An arginine projects from a strand of the target beside a tyrosine and a leucine, placing a positive charge next to the loops that form the rest of the binding site. The target is the Adenylyl/Guanylyl and SMODS C-terminal sensor domain-containing protein from Betaproteobacteria, possibly a single domain of it, and the binder is a 67-residue miniprotein. All structures here are predicted, and every outcome is inferred from them without measurement.

Target sequence: MPKGFNRLPHMHRPKWREATNSKLTINLNAQLYSEQYGQLIRSTKTLEPCSPGYWLRFNATSKVGSPFPDTYKVMWRVTNTDVAAKNANALRGEFYNSHDPWVRWERLSYRGVHMVEAFLIRRSDKVLLGESDPFYVVIE

Starting binder sequence: MEVRVRSLASGTEVTRAEFIEYVREVLAELREVKGDDREAKARLKRQLEDNFEFDPEVQRELDRIFA

A model of the two together, with the target as the first chain:
Amino acid sequence: MPKGFNRLPHMHRPKWREATNSKLTINLNAQLYSEQYGQLIRSTKTLEPCSPGYWLRFNATSKVGSPFPDTYKVMWRVTNTDVAAKNANALRGEFYNSHDPWVRWERLSYRGVHMVEAFLIRRSDKVLLGESDPFYVVIE
Amino acid sequence: MEVRVRSLASGTEVTRAEFIEYVREVLAELREVKGDDREAKARLKRQLEDNFEFDPEVQRELDRIFA
């Protein structure tokens, strides 16, 4: 793991109130594609090197590998840190909506190590019910 | 041998016990928010039925849980 990656000044903190009694497991899976909504190339694992110009499709799932019920939604934090992203004025650390239910697409643009996290939110009262382990994207 | 439950979205297979544990977790969470709202429970049950492939024994267990 890259040192210092977990606590970067441009990372946004979660704004949702955390549940005290209800926690749900949320997992991230990633697949490499030639284009957004294009041809699937292969599944990818955290820390696996990928080339720029491709896309990753992230899918958030329950502990049993399913979509969650529609009473929930997922928010995505995408964090990059490397000099190329900084020099391009493209540092990210914000929360994003899904592109499709439980899916976020990310283009592999800047070389370096980036992080994707999924946050499971109850729609009715915006309570945070779960956070995925970080998925580290290595662009070489 | 327990019949496995398979997620239609991912193909992931889990045991009956793992599936029922998940069902009870999400139903408990729904009850915390909506109490015993009949329509909310029916919607959750339909979503579970639509997202998984399982045998009639698991279906009967699901029916009992959501009764």
């Amino acid at each position: 793991m890259p040192k210092g990656f977990n606590r970067l000044p441009h990372m946004h903190r979660p704004k949702w109130r955390e549940a005290t009694n209800s926690k749900l497991t949320i997992n991230l899976n990633a697949q490499l594609y030639s284009e957004q909504y294009g041809q699937l190339i292969r599944s990818t694992k955290t820390l696996e090197p990928c080339s720029p110009g491709y896309w990753l499709r992230f899918n958030a799932t329950s502990k049993v590998g399913s979509p969650f019920p529609d009473t929930y939604k997922v928010m995505w934090r995408v964090t990059n840190t490397d000099v190329a992203a900084k020099n391009a004025n493209a540092l990210r650390g914000e929360f994003y909506n899904s592109h499709d239910p439980w899916v976020r697409w990310e283009r592999l643009s800047y070389r370096g190590v980036h992080m994707v996290e999924a946050f499971l939110i109850r729609r009715s009262d915006k309570v945070l019910l779960g956070e995925s382990d970080p998925f580290y994207v290595v662009i070489e | 041998m327990e019949v496995r439950v398979r997620s239609l979205a991912s193909g992931t297979e889990v045991t009956r016990a793992e599936f029922i544990e998940y069902v009870r977790e999400v139903l408990a969470e729904l009850r915390e928010v909506k109490g015993d709202d009949r329509e909310a429970k029916a919607r959750l049950k339909r979503q579970l039925e639509d997202n998984f492939e399982f045998d009639p024994e698991v279906q009967r267990e699901l029916d009992r849980i959501f009764a």

In the starting model, the binder's first helix reaches from that arginine, Arg122, to target Lys63. The binder's first two strands and their connecting loop follow the target loop from Val64 to Pro67, while its second helix meets target Pro69 and Asp70. Each trial is made from, and compared with, the best design so far, called the working design.

## Trial 1: E29D

The replacement E29D, in the first helix, is predicted to improve binding greatly. Like the glutamate, binder Asp29 forms a salt bridge with target Arg122 and both touches and hydrogen-bonds to Tyr72, but it gives up the packing against Arg122 and Leu129. Aspartate is one methylene shorter and may fit the same polar partners with less strain, although the contacts alone do not explain so large a gain. E29D is carried forward.

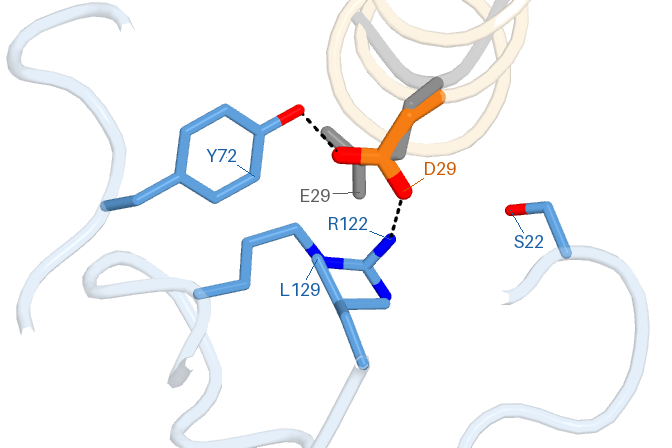
E29D beside target Ser22, Tyr72, Arg122 and Leu129, with the old side chain gray, the new one orange and target residues blue. Each close-up shows one of several predicted models, with close polar atoms joined by dashes; the text counts only contacts that most of the models share.

## Trial 2: T12K, R43K, N51H

With T12K, R43K and N51H together, predicted affinity rises. On the second strand, binder Lys12 keeps the threonine's contact with target Gly65 and adds a hydrogen bond to the Lys63 backbone. In the second helix, Lys43 preserves the salt bridge to target Asp70, and His51 rests against target Pro67, which the asparagine only grazes. Either new contact could contribute, but neither is tested alone. All three replacements enter the working design.

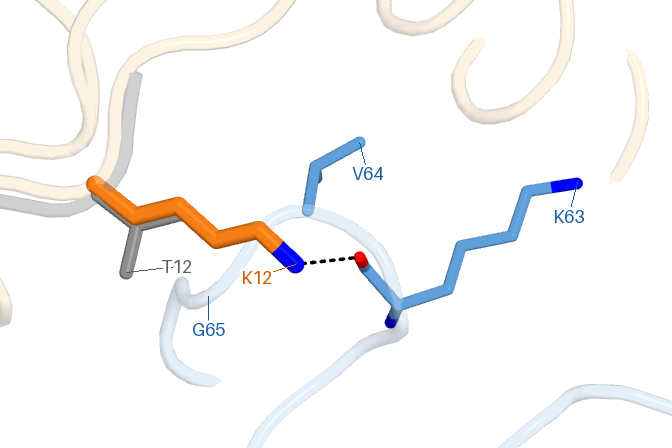
T12K with target Lys63, Val64 and Gly65.

## Trial 3: V58S

V58S is predicted to be tolerated, with no clear gain. The position lies in the binder's third helix, where neither valine nor the more polar serine makes lasting contact with the target. The working design keeps valine.

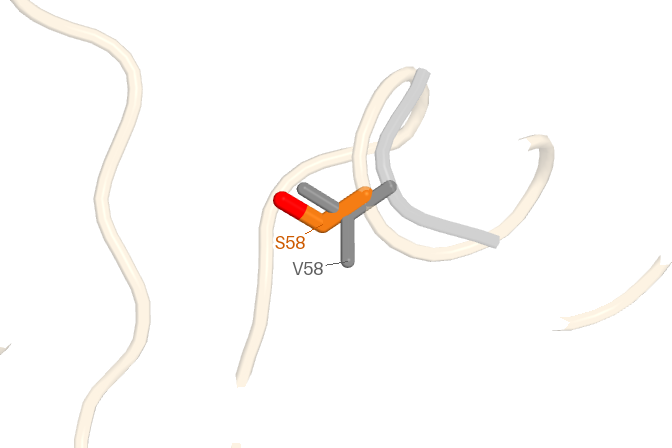
V58S, with no target residue near enough to draw.

## Trial 4: A9F, K12E, D29V

Combining A9F, K12E and D29V is predicted to be severely damaging. The binder can no longer be placed reliably, so only the old contacts offer clues. In the working design, Asp29 pairs with target Arg122, hydrogen-bonds to Ser22 and Tyr72, and touches Tyr72 and Leu129; valine can supply none of the polar bonds. Binder Glu12 cannot donate lysine's hydrogen bond to the target backbone, and phenylalanine may crowd the spot where loop residue Ala9 meets target Pro67. Any of these could be responsible, and none is kept.

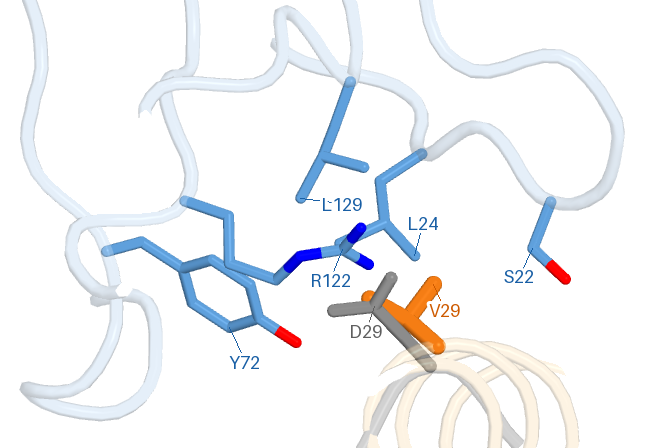
D29V among target Ser22, Leu24, Tyr72, Arg122 and Leu129.

## Trial 5: R38P

Predicted affinity is essentially unchanged by R38P. Neither residue at this second-helix position engages the target steadily. Elsewhere, binder Asp29 loses its hydrogen bond to target Ser22, which suggests that this particular bond is dispensable. The proline is not adopted.

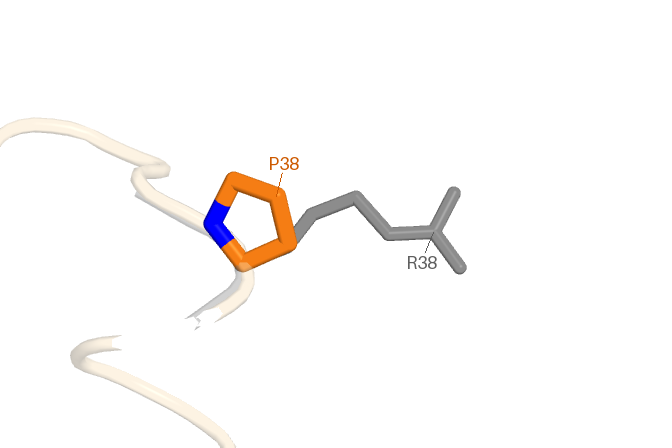
R38P, with no target residue close enough to show.

## Trial 6: Y22S, V26T, D29E

Predicted affinity falls steeply with Y22S, V26T and D29E, all in the first helix, and no dependable bound arrangement emerges. Serine removes the ring that binder Tyr22 lays against target Ser62 and Val64, while threonine puts a hydroxyl where binder Val26 meets target Pro69. D29E reverses the favorable replacement of trial 1 and probably accounts for some of the loss, but the share of the other two is unknown. The working design stands.

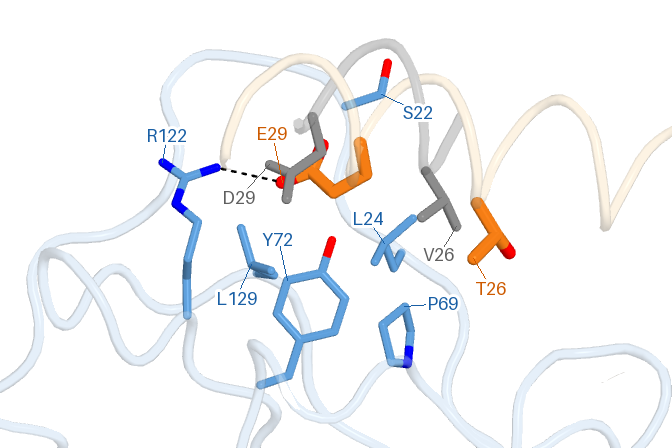
D29E and V26T with target Ser22, Leu24, Pro69, Tyr72, Arg122 and Leu129.

## Trial 7: F54L

F54L is predicted to be neutral. This binder loop position has no persistent target contact with either side chain, and leucine preserves its hydrophobic character. Phenylalanine stays.

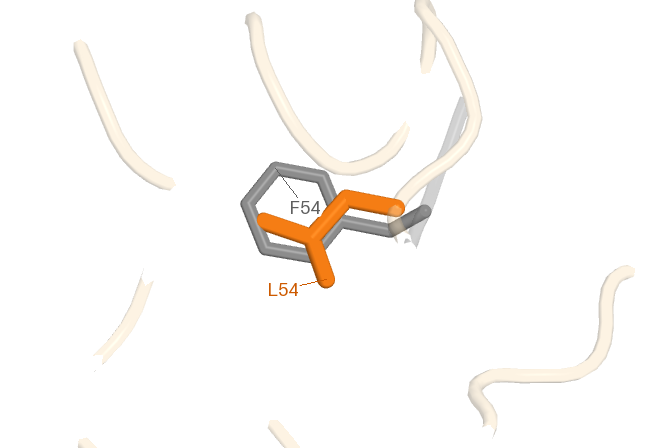
F54L, with no target residue within drawing distance.

## Trial 8: V14T

The second-strand replacement V14T leaves predicted binding about the same. Threonine has nearly the shape of valine and sits against target Val64 just as valine does, so this contact appears to accept a hydroxyl in place of a methyl group. The replacement is not carried forward.

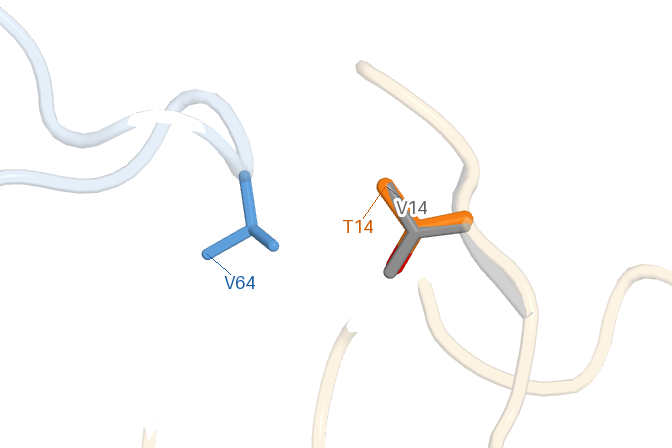
V14T next to target Val64.

## Trial 9: H51L

H51L, in the second helix, is predicted to impair binding. Leucine still lies against target Pro67, and binder Tyr22 and Asp29 even gain packing against target Lys63 and Ser22, respectively, so the contacts do not explain the decline. One possibility is that a flat, polar imidazole suits the proline ring better than a branched aliphatic group does. The working design retains His51.

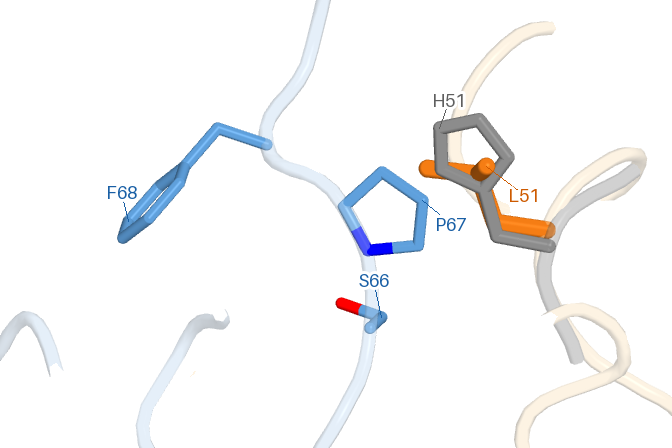
H51L alongside target Ser66, Pro67 and Phe68.

## Trial 10: S7E, E21K, E32R

Together, S7E, E21K and E32R are predicted to impair binding severely. In the first helix, E21K turns a salt bridge with target Lys63 into a close approach of positive charges. E32R loses the salt bridge to target Arg122 and the hydrogen bond to Ser22, leaving only glancing contact with target Asn21 and Ser22.

On the first strand, binder Glu7 touches target Gly65 and Ser66 but lacks serine's hydrogen bond to the Gly65 backbone. Binder Ser10 and Lys12 also let go of Gly65, and Ala9 leaves target Pro67. Both mismatched charge and a loosened hold on the target loop are plausible causes. The set is discarded.

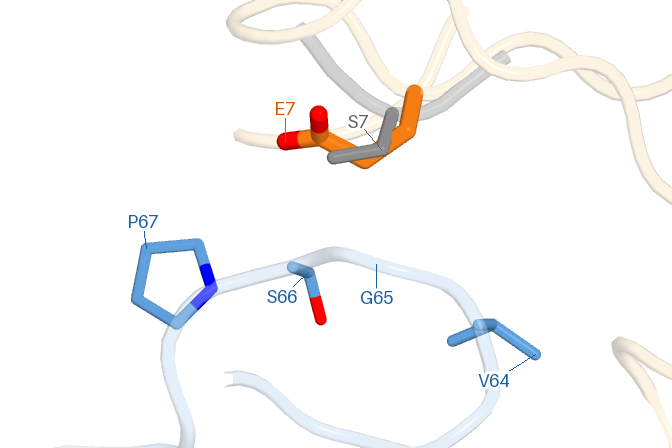
S7E with target Val64, Gly65, Ser66 and Pro67.

## Trial 11: Q47F

Q47F, in the second helix, is predicted to be tolerated. Binder Gln47 touches target Pro69 and hydrogen-bonds to the backbone and side chain of Asp70. Phenylalanine forfeits those bonds and instead covers target Phe68 and Pro69, while binder Leu44 loses its own contact with Pro69, among other packing shifts. New nonpolar contact seems to offset the lost polar bonds. With no net advantage, glutamine remains.

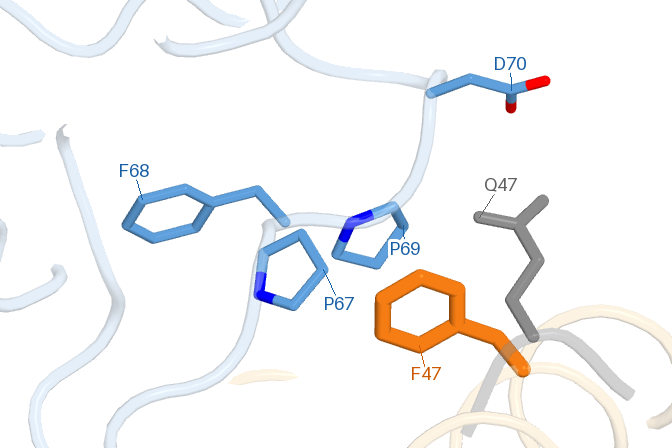
Q47F beside target Pro67, Phe68, Pro69 and Asp70.

## Trial 12: S7R, E18Y, V33Y

With S7R, E18Y and V33Y, predicted affinity falls. Locally, little seems amiss: binder Arg7 keeps the hydrogen bond to target Gly65, Tyr18 lies against target Lys63 and Val64 where glutamate hardly reaches, and Tyr33 meets target Arg122 as valine does. However, binder Ser10 and Lys12 lose their hydrogen bonds to the target backbone, and Ala9 parts from target Pro67. The added bulk may displace these neighbors, though no single replacement can be blamed. None is retained.

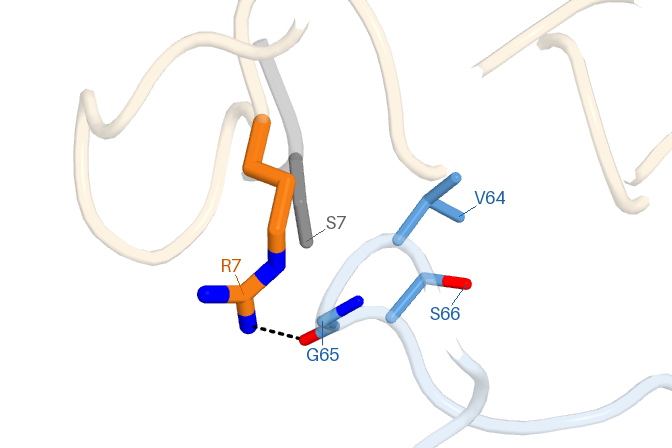
S7R near target Val64, Gly65 and Ser66.

## Trial 13: S7I, Y22V, Q47R

The set S7I, Y22V and Q47R is predicted to be highly damaging, and the modelled complex is too uncertain for new contacts to be read. Isoleucine lacks the hydroxyl of binder Ser7, which hydrogen-bonds to target Gly65. Valine has far less reach than binder Tyr22 toward target Ser62 and Val64, and arginine changes the length and charge of the side chain facing target Asp70. These effects cannot be separated, and the working design is unchanged.

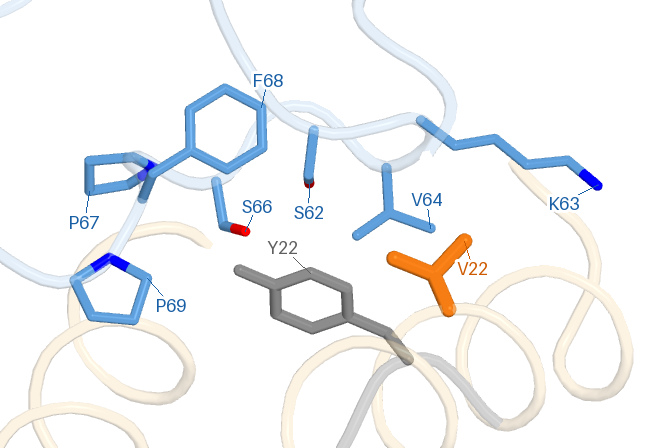
Y22V with target loop residues including Ser62, Lys63, Val64 and Pro69.

## Trial 14: S10G, E18S, Q47R

S10G, E18S and Q47R bring a large fall in predicted affinity. Binder Arg47 forms a salt bridge with target Asp70, but at the expense of glutamine's hydrogen bonds and its contact with Pro69. Binder position 18 only skims target Val64 before and after. Binder Gly10 and Ser7 lack the former hydrogen bonds to target Gly65, and Ala9 leaves target Pro67, while binder Val5 now touches Gly65 and Ser66. This pattern suggests that the binder's hairpin has shifted, perhaps helped by glycine's flexibility, although Q47R may also contribute. All three are set aside.

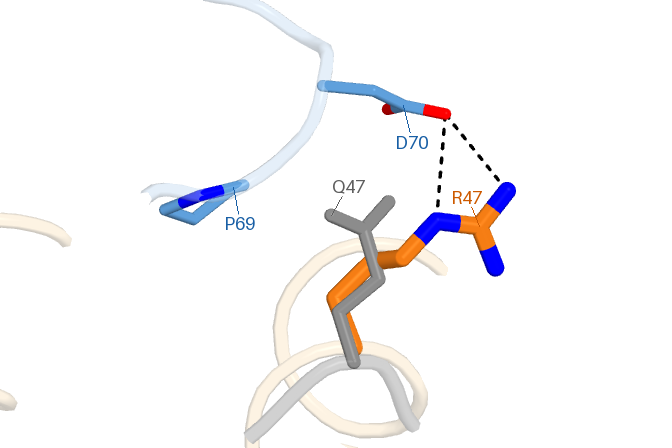
Q47R facing target Pro69 and Asp70.

## Trial 15: L44S

On its own, L44S is predicted to impair binding greatly. Binder Leu44 extends from the second helix to target Pro69, whereas serine makes no stable contact with the target. The same contact disappears harmlessly in trial 11, but there leucine is still present and Phe47 covers the proline. The likely requirement is therefore hydrophobic bulk in this region, to shield Pro69, support the binder's own helices, or both. Leucine is kept.

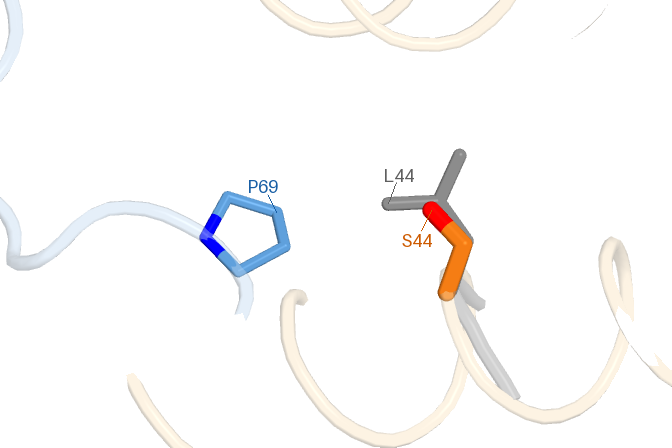
L44S opposite target Pro69.

## Trial 16: I65L

I65L has no appreciable effect on predicted affinity. It exchanges similar hydrophobic side chains in the binder's third helix, neither in sustained contact with the target, and is not adopted.

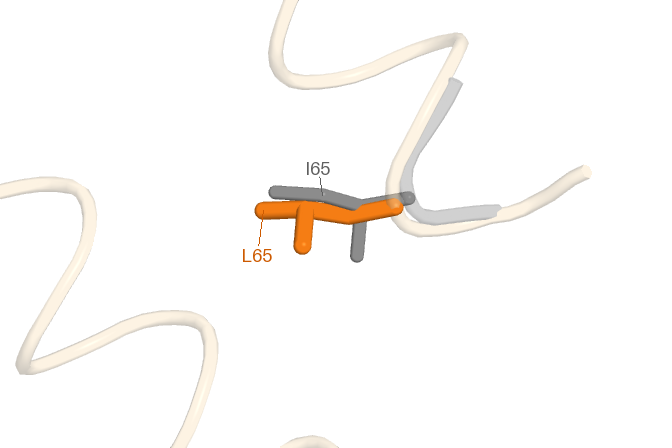
I65L, with no target residue near enough to appear.

## The resulting design

The best design overall is that of trial 2, which carries T12K, E29D, R43K and N51H. It is predicted to bind far better than the starting design, and its interface is modelled with confidence.

Final binder sequence: MEVRVRSLASGKEVTRAEFIEYVREVLADLREVKGDDREAKAKLKRQLEDHFEFDPEVQRELDRIFA

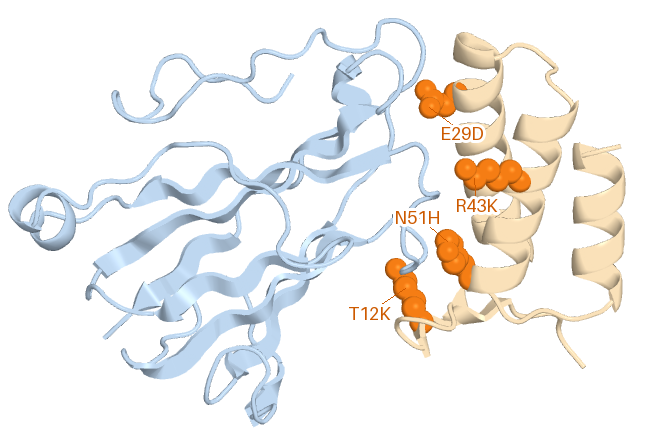
The final complex, with the target pale blue, the binder pale orange and side chains that differ from the start as orange spheres.

Around target Arg122, Tyr72 and Ser22, the predictions favor acidic binder residues, most clearly a short aspartate at position 29, accompanied by Glu32. Charges are also matched elsewhere, with binder Glu21 and Glu25 facing target Lys63 and binder Lys43 facing target Asp70. Along the target backbone at Lys63 and Gly65, the favored arrangement uses hydrogen bonds from binder Ser7, Ser10 and Lys12, with a small Ala9 nearby, although this evidence comes from combined replacements.

Over the target's prolines, the predictions favor hydrophobic leucine at binder position 44 and histidine over leucine at 51, while 47 accepts glutamine or phenylalanine. Binder Tyr22, Phe52 and either valine or threonine at 14 cover target Val64. The changes to avoid are a small polar residue at 44 and, on the less direct evidence of combined trials, reversed charges at 21 and 32, loss of the acid at 29 or the ring at 22, arginine at 47, and bulkier or more flexible residues at 7, 9 and 10. The replacements tried away from the interface offer no predicted benefit.